Nanobody mutations against a putative pterin-4-alpha-carbinolamine dehydratase

The starting design is a 121-residue nanobody (VHH) that sits across strands and loops of its target, a putative bacterial pterin-4-alpha-carbinolamine dehydratase.

Target sequence: MAHYKILSDYEIRSALADLPDWSLAAPNIEATFALKTFRDAIAFIVEVAIEAEVMNHHPEFKNSYNIVSFSFCTHDAGMKITDLDIETAKKISALAKRFQGMA

Starting design: QVQLVESGGALVQPGGSLRLSCAASGFISSIKIARWYRQAPGKEREWVAGIYIKSGSTSYEDSVEGRFTISRDDARNTVYLQMNSLKPEDTAVYYCAAIIQDSSGYGREYWGQGTQVTVSS

Structure prediction before any mutation:
Amino acid sequence: MAHYKILSDYEIRSALADLPDWSLAAPNIEATFALKTFRDAIAFIVEVAIEAEVMNHHPEFKNSYNIVSFSFCTHDAGMKITDLDIETAKKISALAKRFQGMA
Amino acid sequence: QVQLVESGGALVQPGGSLRLSCAASGFISSIKIARWYRQAPGKEREWVAGIYIKSGSTSYEDSVEGRFTISRDDARNTVYLQMNSLKPEDTAVYYCAAIIQDSSGYGREYWGQGTQVTVSS
């Protein structure tokens, strides 16, 4: 059973203050990551996709060369930002650090 | 060859203002994100503010929100940090970092060497 909480403007701002990769571009949150190589970018996307399936929350993304960008909200909530969006953002940022730390 | 160069750091009194600049030079296709970080003596580097160049969206660390403003001048490939109501705890070396896409299409994270801001009475 999928549960989420629609976040107030204050809650969104507070959460994003701890997530420097992410910014509010209403109605979405967005982030852009540069991986070392195109191969790393694809691998990163695959890992994000695995997490998206686990969470049953599938963010929109774009890939150009080694750059991967995300922009999403919760459509079922009427295009609002929810705690599920914030949790997804946290997981994406954590995955990005693992790939960016690999030399 | 892409470089980031910060400028504008100075000694100021509490309550004062400074504007830091971060100029990107070289063969640049686009700047994607720019961020300011700071590092006080004996402390870890911390994120301060960020701006997504295309959307113009900005974000700030809690302790500077309302006092600092990040902005950009796309024609000059320059990002600014306007710092108002400065406090002694804002004393740090301020670093600019950016994800910059070159003409090959690849993006990399570049860092400046930092500019010192000192707030003391």

Residues are numbered sequentially along each chain, not by an antibody scheme. All structures and outcomes come from computed predictions, not measurements.

In the binder's CDR1, Arg35 forms a salt bridge with target Asp21. In CDR2, Tyr52 lies over target Ser23, Glu30, Ala31 and Thr32, while binder Ser55 and Ser57 hydrogen-bond to that same glutamate. In CDR3, Ile99, Gln101, Tyr106 and Gly107 cover the area around target Ala34, Tyr65, Asn66 and Ile67. From the framework, Trp47 rests on target Ala17 and Pro20, and Glu65 pairs with target Arg13. Each round mutates the working design, meaning the best so far, and is judged against it.

1. Is G107D, in CDR3, bad news for predicted binding? Result: Yes, very bad news. Binder Gly107 makes a backbone hydrogen bond to target Asn66, and with aspartate there the nanobody cannot be placed with confidence. Glycine has no side chain, which may be what lets the loop lie so close to the target.

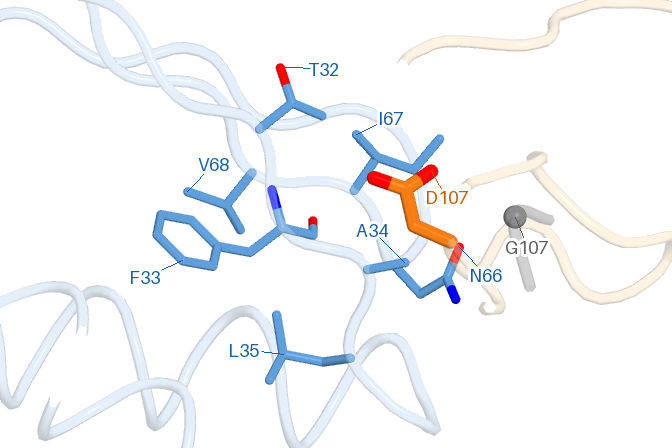
G107D overlaid on the earlier pose near target Ala34, Asn66 and Ile67, with the old residue gray, the new one orange and the target's residues blue. Only one of the repeated predictions is pictured each time, with dashes for its possible hydrogen bonds; the text follows the consensus of the predictions, so the two can differ.

2. Does Y52Q, in CDR2, leave the predicted affinity intact? Result: No, predicted affinity actually increases, and Y52Q joins the working design. Tyrosine covers target Ser23, Glu30, Ala31 and Thr32 and hydrogen-bonds to the backbone of Asp21 and Thr32. Glutamine just rests on target Ala31 and bonds to Thr32. Nearby, binder Ser59 gains a hydrogen bond to the backbone of target Trp22, while binder Thr58 loses its backbone bond to target Ser23. A slimmer, flexible polar side chain may let CDR2 settle more comfortably.

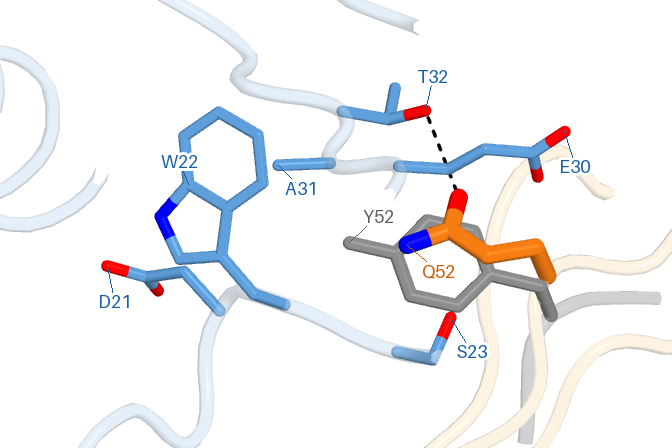
Y52Q among target Asp21, Ser23, Glu30, Ala31 and Thr32.

3. In which direction does G107I push predicted binding? Result: Steeply downward. The glycine's backbone bond to target Asn66 gives way to a model with no reliable placement. Isoleucine is uncharged yet fares as poorly as aspartate, which suggests that the trouble in this part of CDR3 is bulk or backbone shape more than charge.

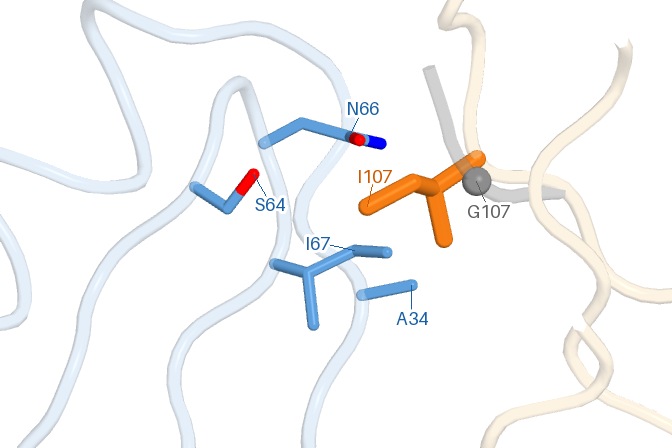
G107I overlaid on the earlier pose, with target Ala34, Ser64, Asn66 and Ile67.

4. Does G107D, now alongside binder Gln52, make the nanobody a weaker predicted binder? Result: Yes, much weaker in the model. Glycine again bonds through its backbone to target Asn66, whereas the aspartate variant has no dependable pose. The change in CDR2 apparently does nothing to accommodate it.

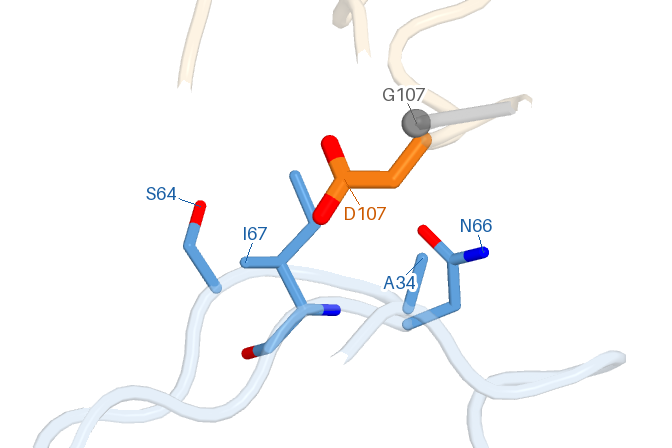
G107D superimposed on the earlier pose beside target Ala34, Ser64, Asn66 and Ile67.

5. Is S55Y, in CDR2, bad news for modelled binding? Result: Yes, and by a wide margin. Binder Ser55 offers its small hydroxyl to target Glu30, and with tyrosine the binding position becomes uncertain. Tyrosine also has a hydroxyl, but carries it at the end of a large ring, probably too far out to serve the same purpose.

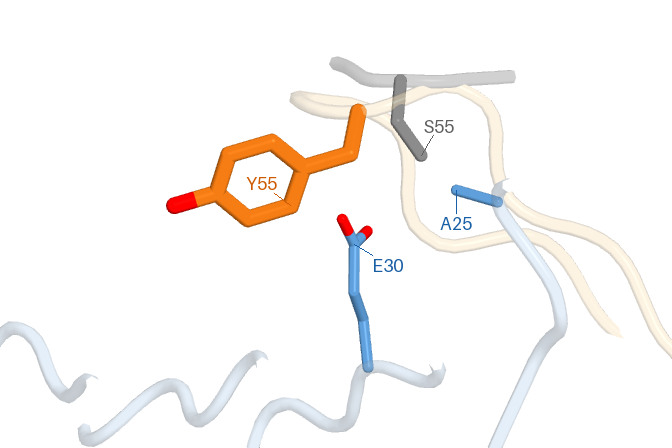
S55Y next to target Ala25 and Glu30.

6. Does S104W, in CDR3, leave the computed affinity intact? Result: No, computed affinity drops. Serine and tryptophan both only graze target Tyr65, so the large ring adds no real packing. Meanwhile binder Tyr106 loses its contact with target Thr37 and its hydrogen bond to the backbone of target Phe38. The cost may therefore be indirect, through a shift of the loop.

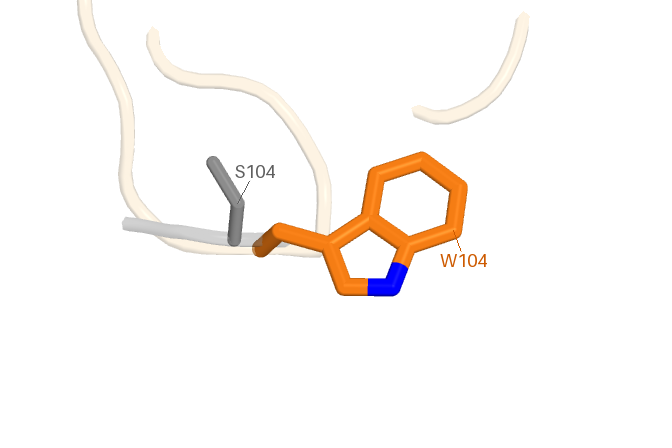
S104W, with no target residue near enough to be drawn.

7. Which way does S57F, in CDR2, push expected binding? Result: Far downward. Binder Ser57 hydrogen-bonds to target Ser23 and Glu30 and lies against Ser23 and Ala25. The phenylalanine variant yields no trustworthy pose. A plausible reading is that this position sits too close to the target strand to hold an aromatic ring.

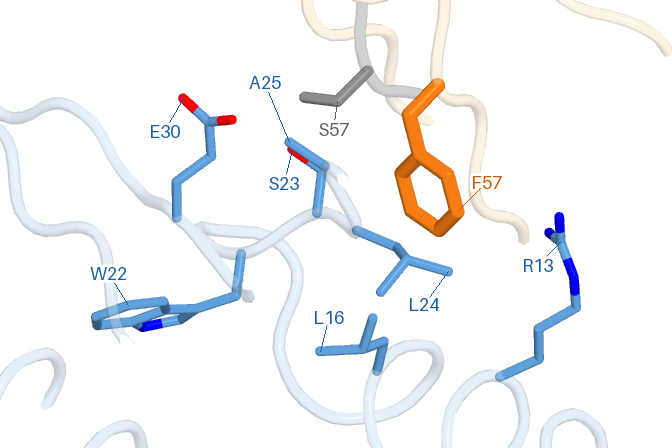
S57F with target Trp22, Ser23, Leu24, Ala25 and Glu30.

8. Does I33V, in CDR1, make the nanobody a weaker binder in the prediction? Result: No, it is predicted to be stronger, and I33V is carried forward. Isoleucine only brushes target Thr32, whereas valine sits firmly against it, and binder Gln52 gains a hydrogen bond to the backbone of target Asp21. Removing one carbon while keeping the branched hydrophobic shape seems to allow a closer fit.

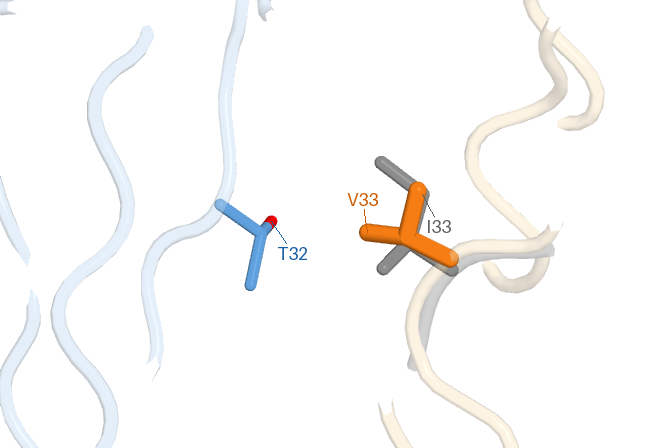
I33V beside target Thr32.

9. Does I99D, in CDR3, spell bad news for predicted binding? Result: Yes, the design fares far worse. Binder Ile99 nestles against target Phe33 and Ala34, and the aspartate variant cannot be positioned reliably. Burying a carboxylate in this nonpolar contact would probably strip it of water without supplying a partner.

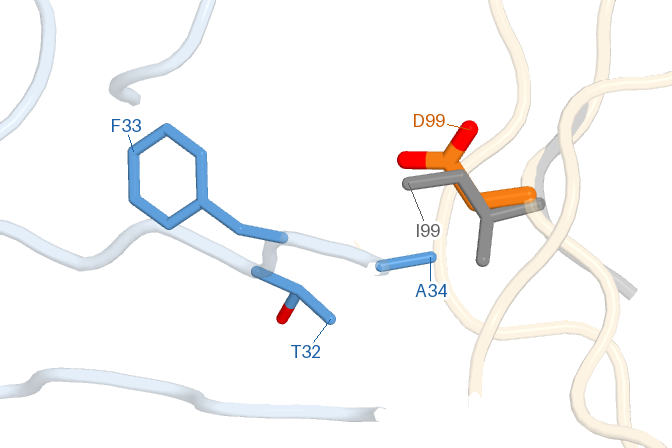
I99D overlaid on the earlier pose, with target Thr32, Phe33 and Ala34.

10. Is predicted affinity left intact by R35E, in CDR1? Result: No, predicted affinity drops sharply. Arginine forms a salt bridge with target Asp21 and a hydrogen bond to the backbone of target Pro20. Glutamate makes neither and scarcely reaches Pro20, and binder Gln52 also loses its bond to the target's Asp21 backbone. This acidic loop appears to need a positive partner.

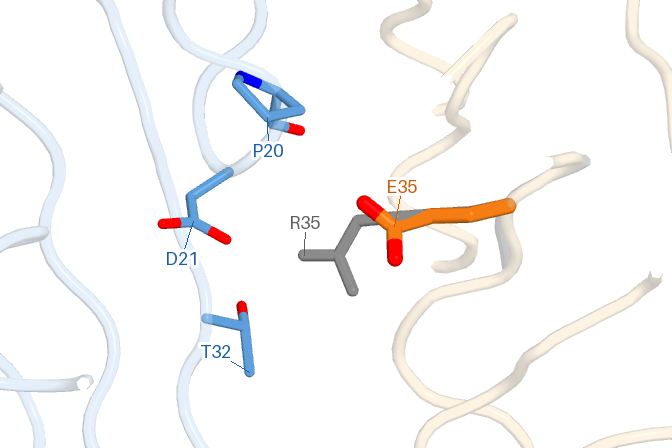
R35E with target Pro20, Asp21 and Thr32.

11. In which direction does Y106I, in CDR3, move modelled binding? Result: Downward. Tyrosine spreads over target Thr37, Tyr65 and Asn66, while isoleucine reaches only Tyr65. Binder Gln101 gains a hydrogen bond to target Ser64, but this does not make up the difference. The breadth of the ring seems to matter more than hydrophobicity alone.

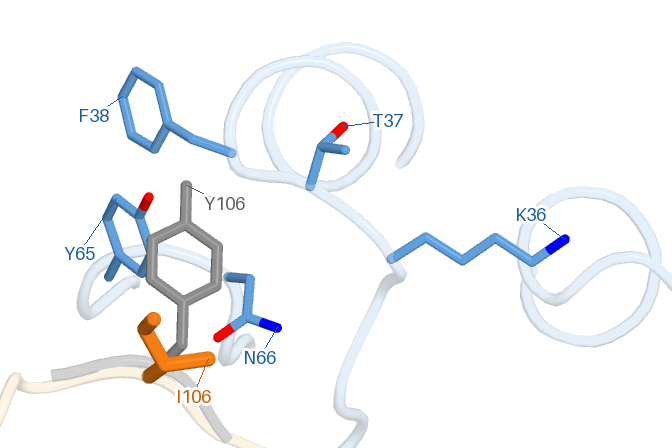
Y106I near target Thr37, Phe38, Tyr65 and Asn66.

12. Does G107D weaken predicted binding once binder Val33 and Gln52 are both present? Result: Yes, greatly. The working design keeps the backbone bond from Gly107 to target Asn66, while the variant again lacks a convincing placement. The adjustment in CDR1 does not seem to make room in CDR3.

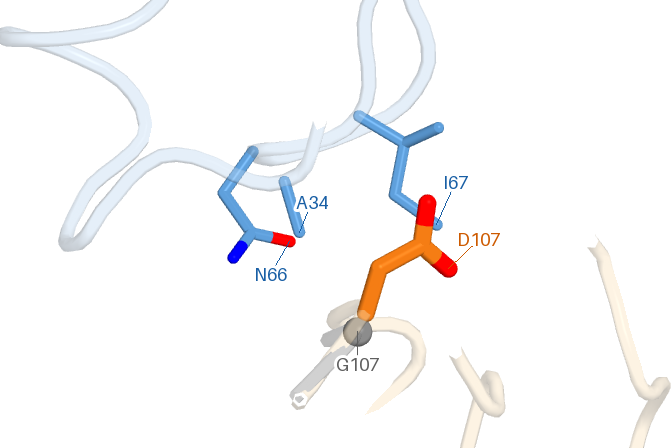
G107D laid over the earlier pose near target Ala34, Asn66 and Ile67.

13. Is Q52V bad news for computed binding? Result: Yes, the predicted loss is large. Binder Gln52 hydrogen-bonds to target Thr32 and the Asp21 backbone while lying against Glu30 and Ala31. Valine retains only the contact with target Glu30. Being smaller than tyrosine is thus not enough, and the position probably needs both reach and a polar tip.

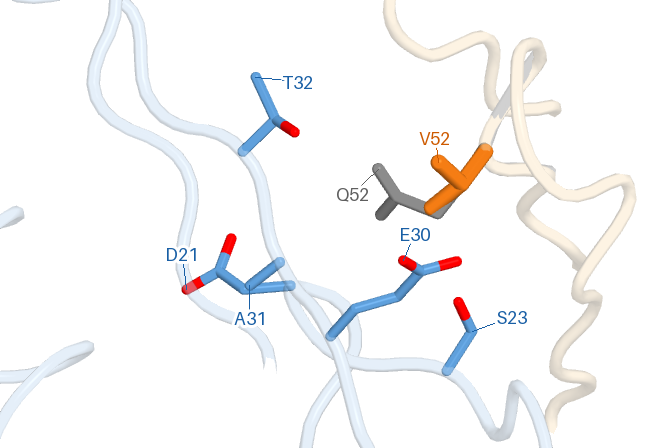
Q52V among target Asp21, Glu30, Ala31 and Thr32.

14. Does Y106N leave the expected affinity intact? Result: No, expected affinity falls. Asparagine stays against target Tyr65 and hydrogen-bonds to Asn66, but gives up tyrosine's packing against target Thr37 and Asn66. Binder Gln101 again gains a bond to target Ser64. A polar and a nonpolar replacement both do worse, which points to the ring's broad surface as the useful feature.

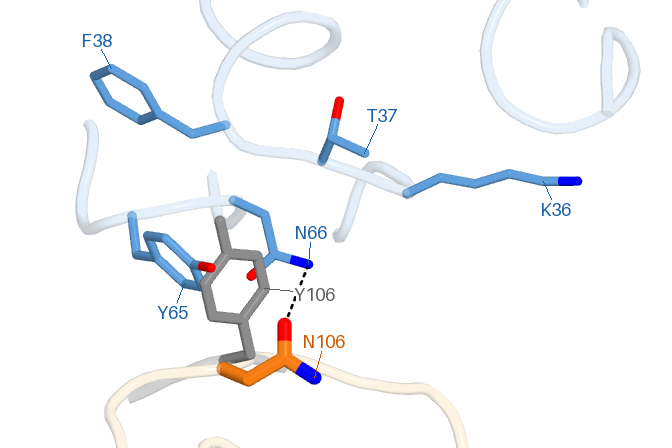
Y106N near target Thr37, Phe38, Tyr65 and Asn66.

15. In which direction does S57G push predicted binding? Result: Strongly upward, and S57G enters the working design. Serine bonds to target Ser23 and rests on Ala25, whereas glycine only skims target Ser23, Leu24 and Ala25. The gains lie next door: binder Thr58 forms a backbone-to-backbone hydrogen bond with target Leu24, and binder Ser59 bonds to target Ser23, although binder Gln52 loses its bond to target Asp21. Removing the side chain probably lets the two backbones approach, which also fits the outcome with phenylalanine.

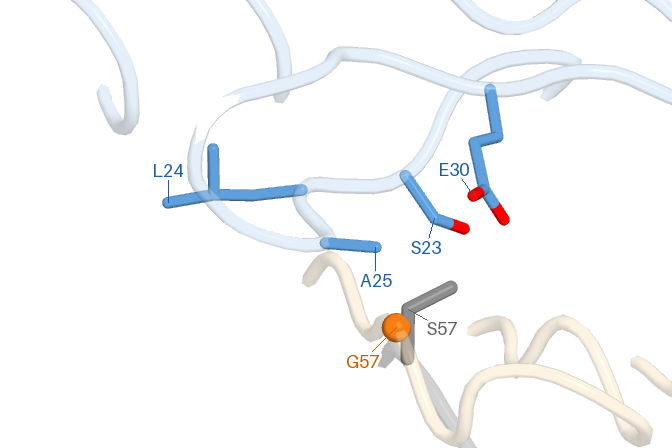
S57G alongside target Ser23, Leu24, Ala25 and Glu30.

16. Does G107D make a weaker predicted binder of the design that carries Gly57? Result: Yes, a far weaker one in the model. This time there is a pose to inspect. Aspartate keeps the backbone bond to target Asn66 and presses on target Ile67, but binder Lys32 and Gln101 both lose contact with Ile67, and binder Ile99 leaves target Phe33. The added side chain appears to displace its neighbors' packing.

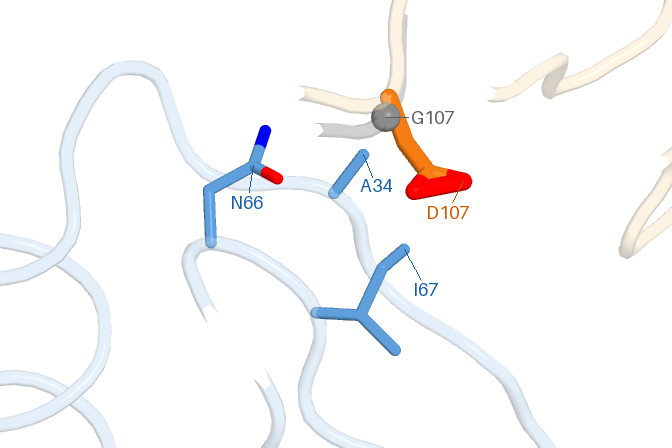
G107D with target Ala34, Asn66 and Ile67.

17. Is Q101Y, in CDR3, bad news for expected binding? Result: Yes, the design ranks far lower. In the working design, Gln101 hydrogen-bonds to target Ser64 and lies against Ile67. Tyrosine still touches target Ile67 and bonds to the Ser64 backbone, but binder Lys32 comes off Ile67 and binder Ile99 comes off target Phe33. As in round 16, extra bulk may be prying the surrounding contacts apart.

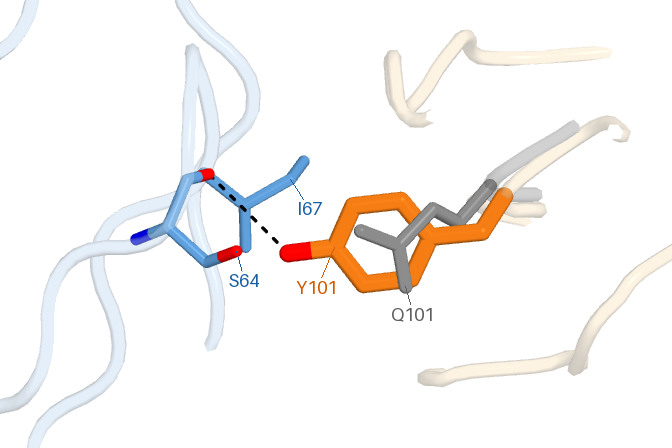
Q101Y beside target Ser64 and Ile67.

18. Does I99W leave the modelled affinity intact? Result: No, modelled affinity drops a long way. Isoleucine contacts both target Phe33 and Ala34, while tryptophan keeps only Ala34. Taken with the aspartate in round 9, this suggests a site that suits a side chain both nonpolar and compact.

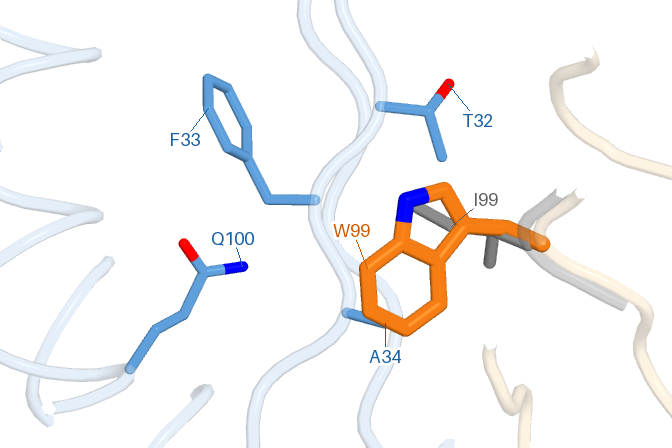
I99W with target Thr32, Phe33 and Ala34.

The best design overall is the working design from round 15, which carries I33V+Y52Q+S57G. It ranks far above the start, and its interface is predicted with confidence.

Final design: QVQLVESGGALVQPGGSLRLSCAASGFISSIKVARWYRQAPGKEREWVAGIQIKSGGTSYEDSVEGRFTISRDDARNTVYLQMNSLKPEDTAVYYCAAIIQDSSGYGREYWGQGTQVTVSS

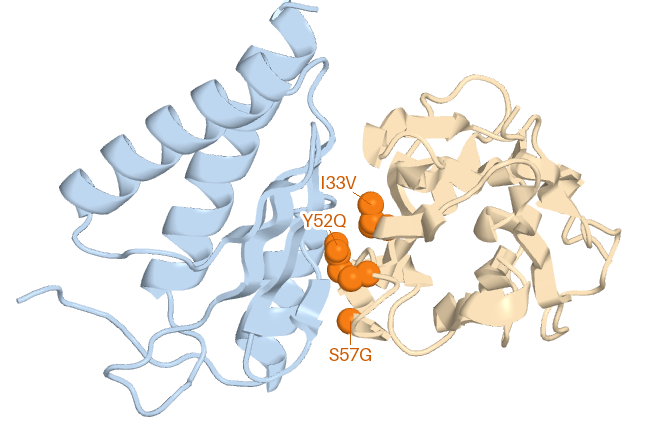
The whole final complex, with the target pale blue, the binder pale orange and the I33V+Y52Q+S57G sites as orange spheres.

Along the target strands that hold Ser23 to Ala25 and Glu30 to Thr32, the predictions favor a binder that can come close. They prefer glycine at binder position 57, with Thr58 and Ser59 supplying hydrogen bonds, valine at 33, a slender polar glutamine at 52 and a small serine at 55. Target Asp21 calls for a positive partner, supplied by binder Arg35. The framework contacts of Trp47 and Glu65 persist, and binder Lys54 lies near the like charge of target Lys62, but no round tests these positions.

In CDR3, the predictions favor a compact hydrophobic residue at 99 against target Phe33 and Ala34, glutamine at 101 against target Ser64 and Ile67, a broad tyrosine ring at 106 over target Tyr65 and Asn66, and glycine at 107. They argue against large aromatic rings at binder positions 55, 57, 99, 101 and 104, acids at 35 and 99, a short nonpolar residue at 52, smaller replacements at 106, and an added side chain at 107.